Reshaping a nanobody loop against a putative quinol monooxygenase

The target is a putative quinol monooxygenase from Marinifilaceae, possibly just one domain of it: MKDQKISIVARILVREGEADTVKAELLKLADLSKSDKGCINYDLHQDKENSNLFFVYENWKNPDALQKHVESTHFTEYMKATELATEEFVVNKMIHIA

The binder is a 122-residue nanobody, which starts as: QVQLQESGGGLVQAGGSLRLSCAVSGSNFRTNDYGWYRQAPGKQREFVASITSGGIIDYRDSVKGRFTISRDNAKNTVYLQMNSLKPEDTAVYYCNAREYRGGNPFKFRNYWGQGTQVTVSS

Structure prediction before any mutation:
Amino acid sequence: MKDQKISIVARILVREGEADTVKAELLKLADLSKSDKGCINYDLHQDKENSNLFFVYENWKNPDALQKHVESTHFTEYMKATELATEEFVVNKMIHIA
Amino acid sequence: QVQLQESGGGLVQAGGSLRLSCAVSGSNFRTNDYGWYRQAPGKQREFVASITSGGIIDYRDSVKGRFTISRDNAKNTVYLQMNSLKPEDTAVYYCNAREYRGGNPFKFRNYWGQGTQVTVSS
């Protein structure tokens, strides 16, 4: 259980007019996060029908790796930089079952 | 859906006081974080004050000692007491609520009120 891979889908809904600003911050976050210890992948997506909606698909080697990621400077700076522009932020932590 | 309704704005002379209220409905008031932000014409919306569900308070440096944020769990209302008002405090003031799902810091939604105008004349 402690060494179980953790899969993440993060859903980020951005306030109208802020999509380009948040996209720039997400690209910076994704680039830095790919180098975090235990990061397997960090894939940023933008919804094809709603440009204000982003998804990040991530896999982490274990829960400790994910914990260190969310405590990182680049993660906390992302949250601070986008807090006014973010309407909804939902992270689903998942285990791979099939 | 969380609903926020600000009130208490108006015209006041420099040095005066106003108390803003933000009535909150459609959510468990006690578990949300709240804040006040303001926006002057042609400027970006800026942070003024915040209060967490655990009672941690923060202020923009330029309002420290003059403004006080508070929350009243019995009335489901957030307040901003504004003393020693200055012309540069003139703005539309917005109430913000951050609603967490199950207390999870990574599952939240932000809500905004419609704003209340504060005008401080010199």
């Amino acid at each position: 259980m402690k060494d179980q891979k953790i899969s993440i889908v993060a859903r980020i809904l951005v306030r109208e007019g802020e999509a380009d600003t948040v996209k720039a911050e997400l690209l910076k976050l994704a680039d830095l996060s790919k180098s975090d210890k235990g990061c397997i992948n960090y894939d940023l997506h933008q919804d094809k029908e709603n440009s204000n909606l982003f998804f990040v698909y991530e896999n982490w080697k274990n829960p400790d790796a994910l914990q260190k990621h969310v405590e990182s400077t680049h993660f906390t700076e992302y949250m601070k930089a986008t807090e006014l522009a973010t309407e909804e932020f939902v992270v689903n932590k998942m285990i791979h079952i099939a | 859906q969380v609903q926020l309704q600000e009130s208490g704005g108006g015209l006041v002379q420099a040095g005066g006081s106003l108390r803003l209220s933000c009535a909150v409905s459609g959510s468990n008031f006690r578990t949300n974080d709240y804040g006040w932000y303001r926006q002057a014409p042609g400027k970006q919306r800026e942070f003024v004050a915040s209060i967490t569900s655990g009672g941690i308070i923060d202020y923009r440096d330029s309002v420290k000692g003059r403004f006080t944020i508070s929350r009243d769990n019995a009335k489901n209302t957030v307040y901003l007491q504004m003393n020693s008002l200055k012309p540069e405090d003139t703005a539309v003031y917005y109430c913000n609520a951050r609603e967490y799902r199950g207390g999870n810091p990574f599952k939240f939604r932000n809500y905004w009120g419609q704003g209340t105008q504060v005008t401080v004349s010199s």

Residues are numbered sequentially along each chain, with no antibody numbering scheme. Every structure and outcome here is a model's prediction, untested by experiment.

The target site includes a strand running from Glu87 to Asn92, the helix residues Val70, Phe75, Met79, Glu83 and Leu84, and the loop residues Arg15 and Thr86. The binder lays its CDR3 loop along the strand, with Phe106, Phe108 and Asn110 making backbone hydrogen bonds to the target's Val91, Phe89 and Glu87. Between them, binder Lys107 rests on target Val90, and binder Arg109 forms a salt bridge with target Glu88. From the binder's framework, Tyr37 and Trp112 lean on the target's Leu84, while Arg45 sits near the like-charged Arg15.

When F108M/R109K is modeled, the complex is greatly destabilized. Binder Met108 keeps the backbone bond but loses the ring's contact with target Met79, and Lys109 touches target Glu88 without a salt bridge. The framework's Trp112 also slips off target Leu84. Either mutation could be responsible, and the starting design stays.

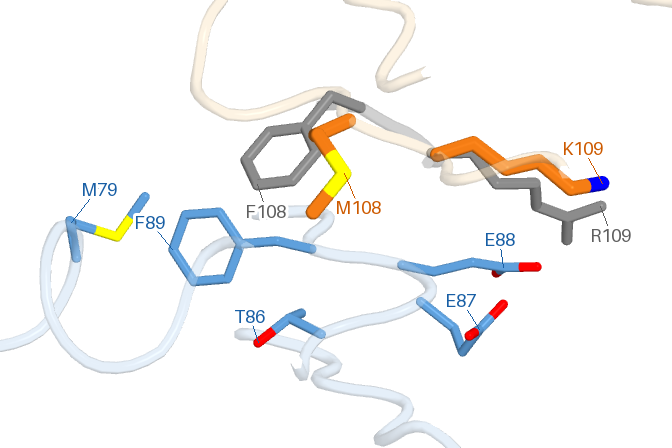
F108M/R109K beside target Met79, Glu88 and Phe89, with old side chains in gray, new ones in orange and target residues in blue. Only one of the repeated predictions is pictured each time, with dashes for its possible hydrogen bonds; some don't hold up in repeat predictions, and the text doesn't count them.

With N110Q, predicted binding holds about steady. The longer amide makes the same hydrogen bonds to the backbone of target Glu83 and Thr86, although binder Phe108 loses touch with target Met79. Either amide seems to serve, and the mutation is not kept.

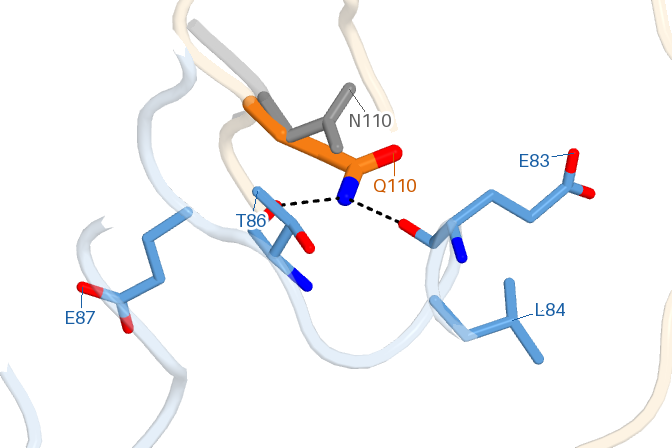
N110Q beside target Glu83, Thr86 and Glu87.

The computed verdict on R101Y is improved binding. The binder's Arg101, in CDR3, has no lasting contact, whereas tyrosine hydrogen-bonds to target Glu88 and packs against both Glu88 and Val90. A stiff ring with a polar tip plausibly suits this pairing of an acid and a greasy neighbor. This becomes the best design so far.

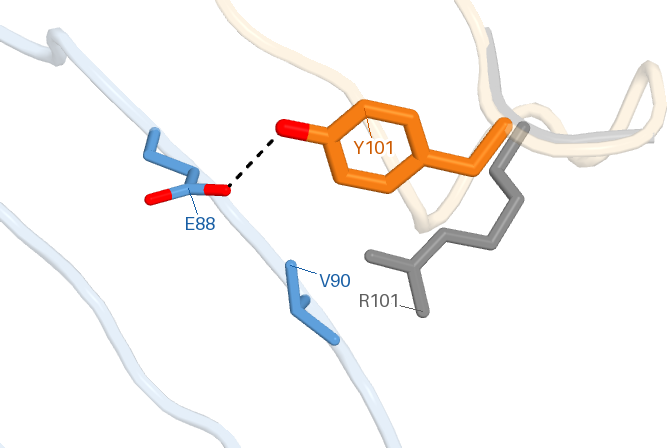
R101Y beside target Glu88 and Val90.

If E99S/N104D/F106L were made, binding would probably be improved. Binder positions 99 and 104 make no steady contact before or after. Leu106 keeps phenylalanine's hold on target Val70, Phe75 and Val91 but gives up Phe89. Leucine may fit this hydrophobic patch more comfortably, though the contacts cannot say which mutation helps. All three are carried forward.

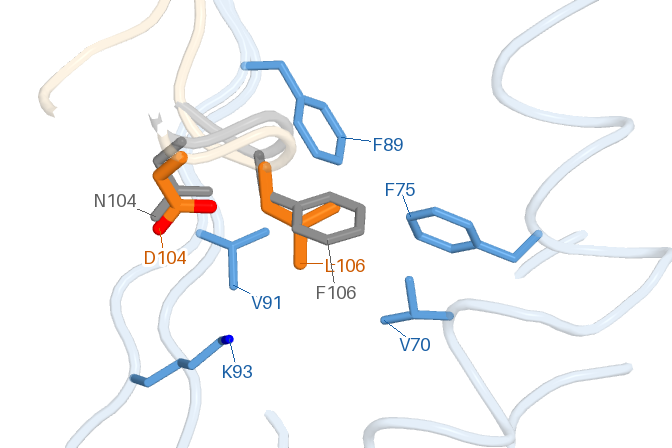
F106L and N104D, with target Val70, Phe75, Phe89, Val91 and Lys93.

L106D is predicted to weaken binding. The binder's new aspartate gains a salt bridge with target Lys93 but lets go of Val70 and Phe75. The charge pair apparently cannot repay the lost hydrophobic packing, so leucine stays.

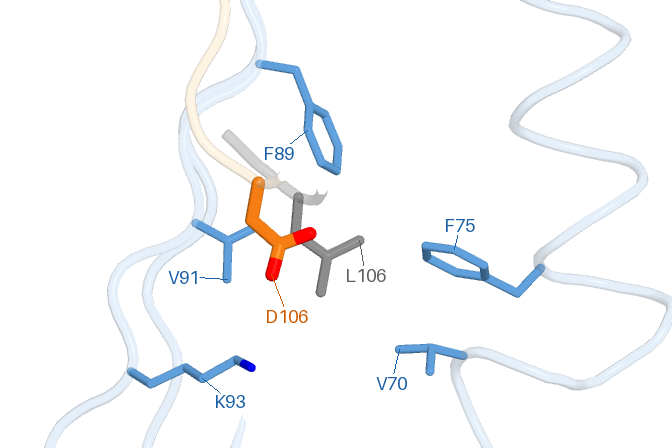
L106D among target Val70, Phe75, Val91 and Lys93.

Introduced into the best design so far, Y101R/D104N/N110Q produces a loss in predicted binding. Binder Arg101 abandons target Glu88 and Val90, and Asn104 remains out of contact. Gln110 reaches the backbone of target Glu83, and binder Arg98 forms a salt bridge with that residue, but Phe108 comes off target Met79. Losing the tyrosine is the likeliest cost, and the candidate is dropped.

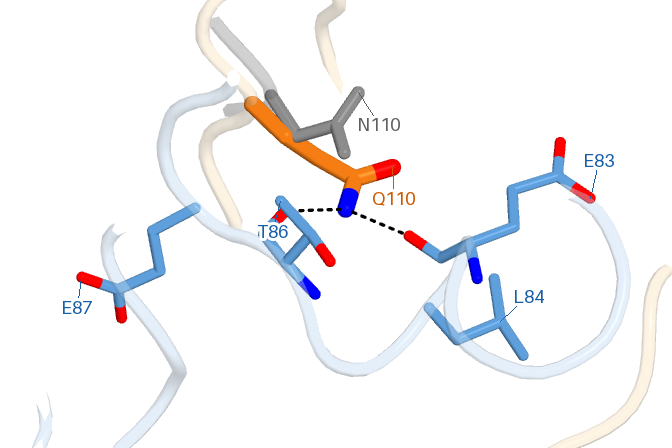
N110Q with target Glu83, Leu84, Thr86 and Glu87.

When R109I is modeled, the complex is destabilized. By now binder Arg109 only packs on target Glu88, as isoleucine does too, but the swap breaks binder Tyr101's contacts with that glutamate. Arginine may help hold the pair in place, and it is retained.

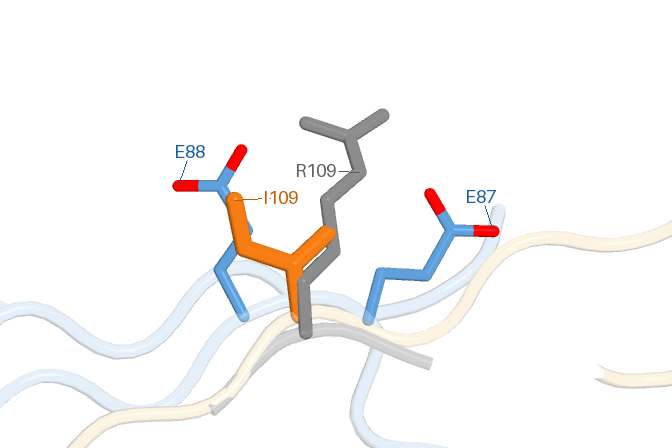
R109I beside target Glu87 and Glu88.

With S53A/I56T/N110Q, computed binding is about the same. Binder positions 53 and 56, in CDR2, have no steady contact either way. Gln110 and Arg98 again engage target Glu83, while Tyr101 loses its packing on target Glu88. The shifts bring no net benefit, and none of the mutations is kept.

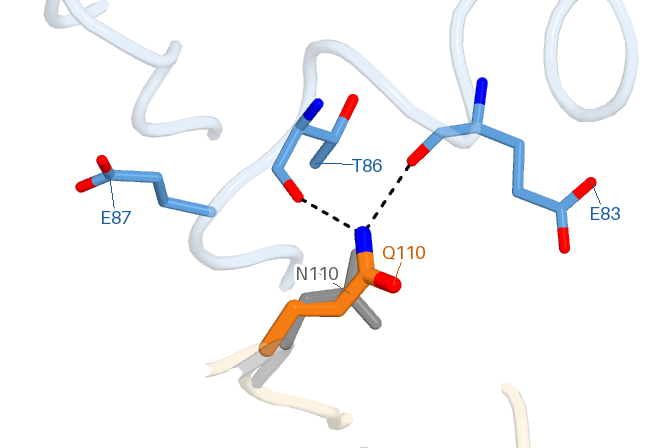
N110Q near target Glu83, Thr86 and Glu87.

The modeled verdict on L106G is sharply reduced binding. Glycine keeps the backbone bond to target Val91 but has no side chain to cover Val70, Phe75 or Val91, and it probably loosens the loop too. Strand pairing alone looks insufficient here, so leucine remains.

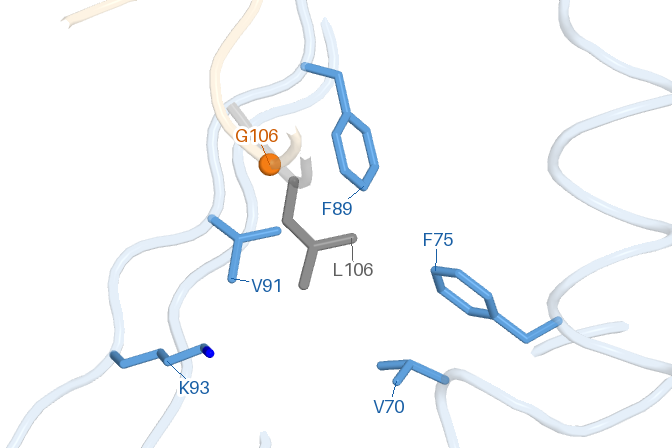
L106G among target Val70, Phe75 and Val91.

If L106Y/R109K were made, binding would probably be compromised. Binder Tyr106 keeps leucine's partners and adds target Phe89. Lys109 still lies against target Glu88, but binder Tyr101 no longer packs there, echoing R109I. Neither mutation is kept.

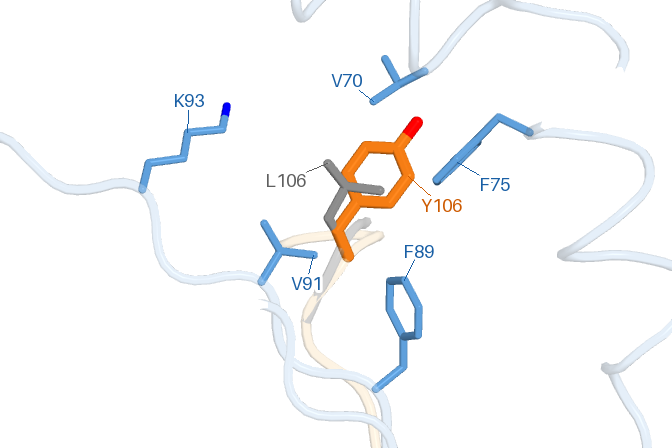
L106Y among target Val70, Phe75, Phe89 and Val91.

L106Y alone is expected to weaken binding. The binder's tyrosine again adds target Phe89 and loses no partner, so the contacts do not explain the drop. Perhaps the bulky ring or its hydroxyl sits awkwardly on this nonpolar patch. Leucine stays.

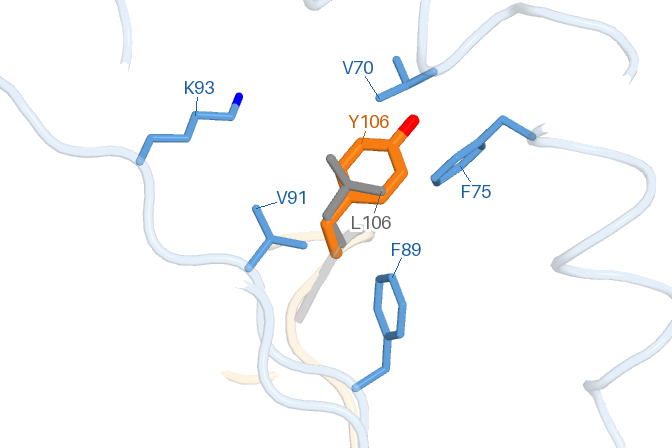
L106Y with target Val70, Phe75, Phe89, Val91 and Lys93.

Introduced into the best design so far, R98S/Y101R produces a large predicted loss in binding. It removes the binder's Arg98, which only grazes target Glu83, along with the tyrosine holding target Glu88 and Val90. The model cannot place this candidate reliably, so its new contacts are unknown, and it is set aside.

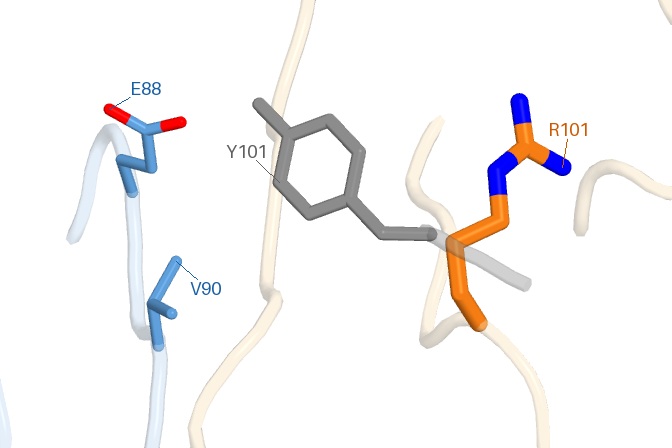
Y101R, laid onto the earlier design's pose, beside target Glu88 and Val90.

When L106Y/R109N is modeled, the complex is greatly destabilized, and its arrangement is uncertain. An already unfavorable tyrosine replaces the binder's leucine, while a short, neutral side chain replaces the arginine lying on target Glu88. The two costs may compound, and the candidate is discarded.

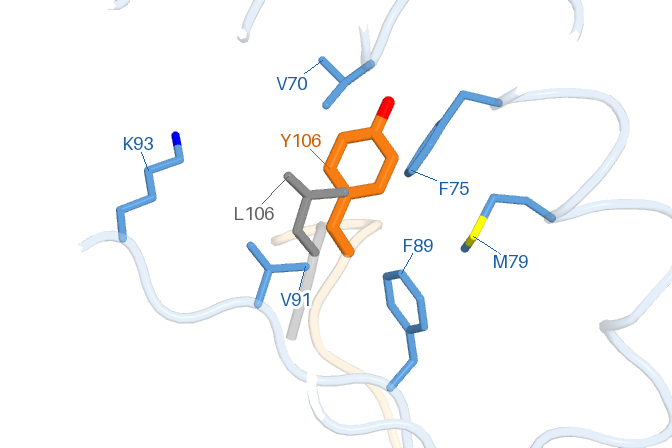
L106Y near target Val70, Phe75, Met79 and Phe89.

With Y101N, predicted binding weakens. Asparagine can form hydrogen bonds, but here it makes no lasting contact with target Glu88 or Val90. The binder seems to need tyrosine's reach and flat surface as well as its polarity, so Tyr101 stays.

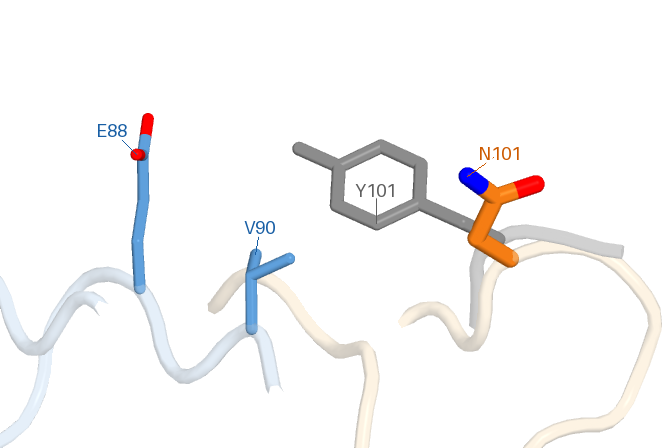
Y101N beside target Glu88 and Val90.

The computed verdict on L106F/K107V is much reduced binding, with no trustworthy pose. Phenylalanine is tolerated at binder position 106 in earlier designs, which casts suspicion on the valine. It may be too short to cover target Val90 as lysine's long stem does, but it is never tried alone. Neither mutation is kept.

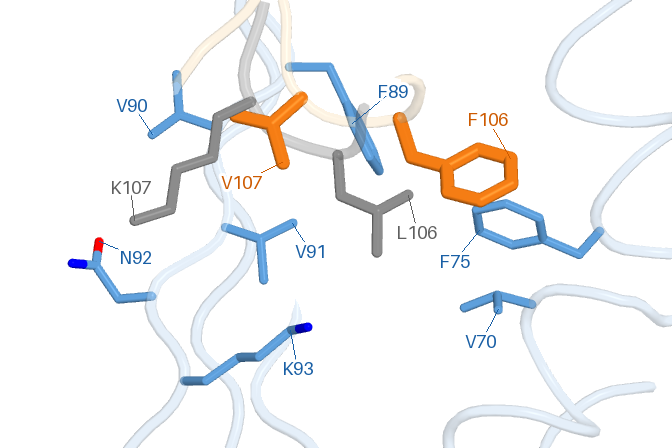
L106F/K107V with target Val70, Phe75, Val90 and Val91.

If F108W/N110Q were made, binding would probably be improved. Binder Trp108 keeps phenylalanine's contacts with target Met79 and Phe89 and extends to Glu83 and Thr86. Gln110 bonds to the backbone of Glu83, while binder Arg98 packs against that glutamate and forms a salt bridge. Since N110Q changes little in earlier candidates, the broader ring is the likelier contributor, although the two may cooperate. Both enter the best design so far.

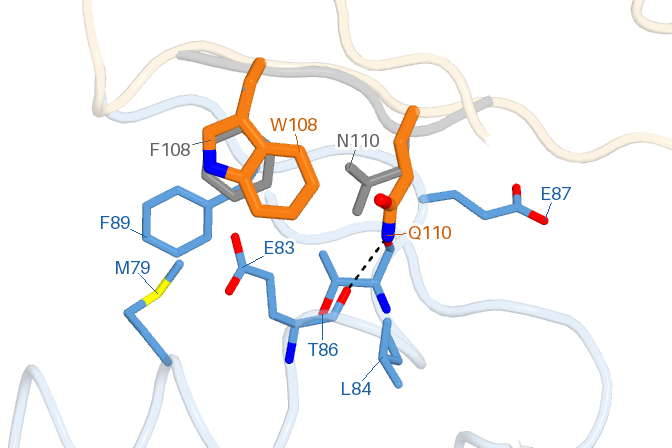
F108W/N110Q with target Met79, Glu83, Thr86 and Phe89.

L106Y/W108Y is predicted to weaken binding severely. Binder Tyr106 picks up target Phe89 but loses Val70, and Tyr108 holds only Phe89, releasing Met79, Glu83 and Thr86. The backbone bonds survive, so the damage probably comes from poorer packing against the helices. The candidate is dropped.

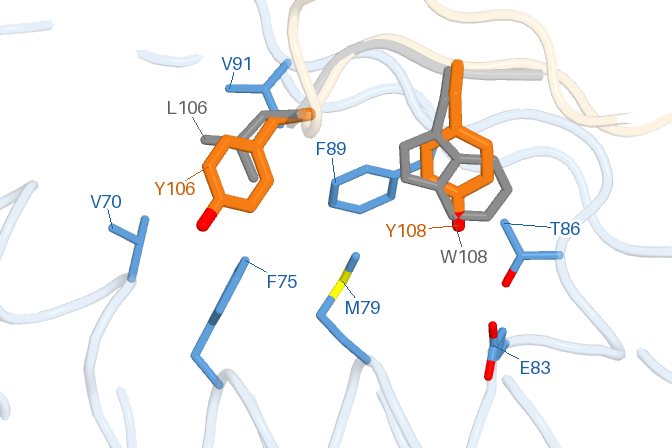
W108Y and L106Y with target Val70, Phe75, Met79, Glu83 and Phe89.

Introduced into the best design so far, R98W/Y101I/K107L produces a large loss in computed binding. These hydrophobic replacements cannot make the binder's salt bridge to target Glu83 or its side-chain hydrogen bond to Glu88, and they change both residues resting on Val90. With no dependable pose, the blame cannot be divided, and none is kept.

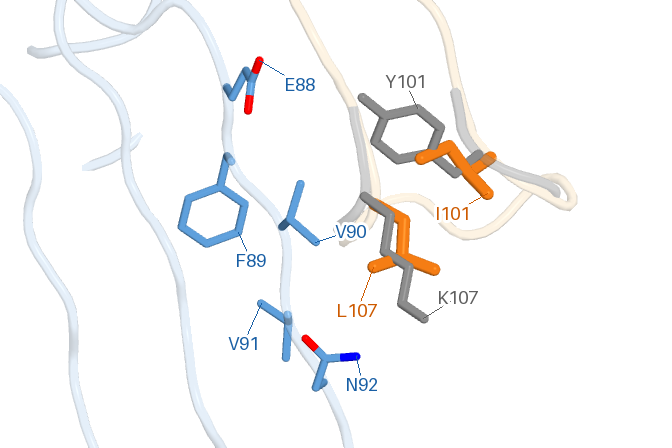
K107L and Y101I beside target Glu88, Phe89 and Val90.

When R98K/Y101F/W108Y is modeled, the complex is destabilized. Binder Lys98 preserves the salt bridge with target Glu83. Phe101 still covers target Val90 but lacks the hydroxyl that bonds to Glu88, and Tyr108 again retreats to Phe89 alone. Those two losses probably explain the result, and the candidate is not kept.

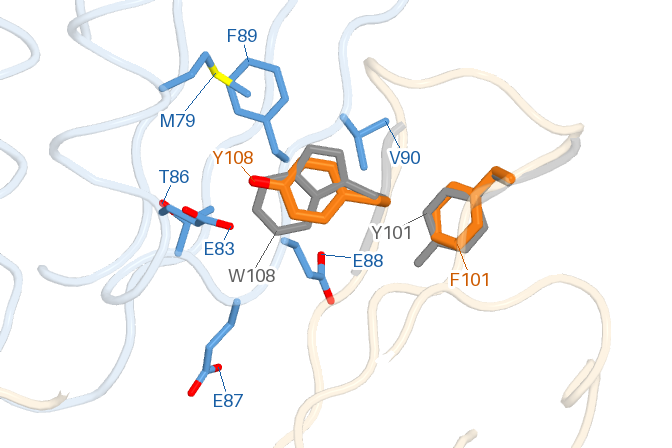
W108Y and Y101F with target Met79, Glu83, Glu88, Phe89 and Val90.

The best design overall carries E99S/R101Y/N104D/F106L/F108W/N110Q, all in CDR3. It has a confidently modeled interface and is predicted to bind far better than the start: QVQLQESGGGLVQAGGSLRLSCAVSGSNFRTNDYGWYRQAPGKQREFVASITSGGIIDYRDSVKGRFTISRDNAKNTVYLQMNSLKPEDTAVYYCNARSYYGGDPLKWRQYWGQGTQVTVSS

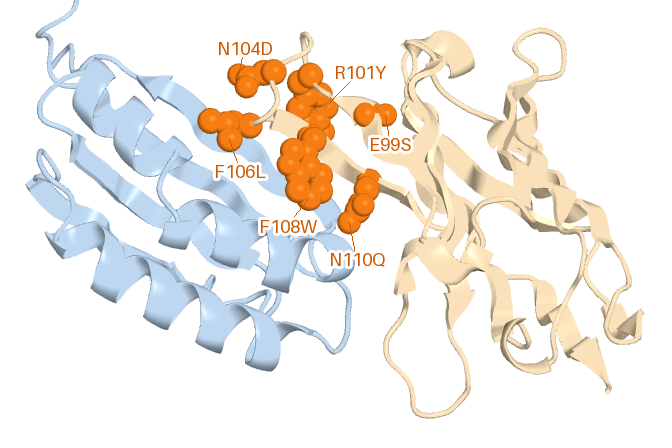
The final complex, with the target in pale blue, the binder in pale orange and side chains that differ from the start as orange spheres.

The predictions favor a binder that pairs its backbone with the target's strand at positions 106, 108 and 110, then fills the space toward the helices. Position 106 does best in designs with leucine against target Val70, Phe75 and Val91. Position 108 favors a large aromatic, with tryptophan spanning target Met79 to Phe89, and position 110 accepts either amide, glutamine being the one tried with tryptophan. Tyrosine at 101 serves target Glu88 and Val90 together, with Arg109 and Lys107 alongside, while a positive side chain at 98 meets target Glu83. Framework Tyr37 and Trp112 cover target Leu84.

The predictions disfavor glycine, aspartate or tyrosine at 106, arginine or asparagine at 101, and isoleucine at 109. Methionine or tyrosine at 108 and replacements for Lys107 also fare poorly, though only in combination with other mutations. On this target, an extra salt bridge or contact does not guarantee a predicted gain, and well-fitted packing appears to matter more.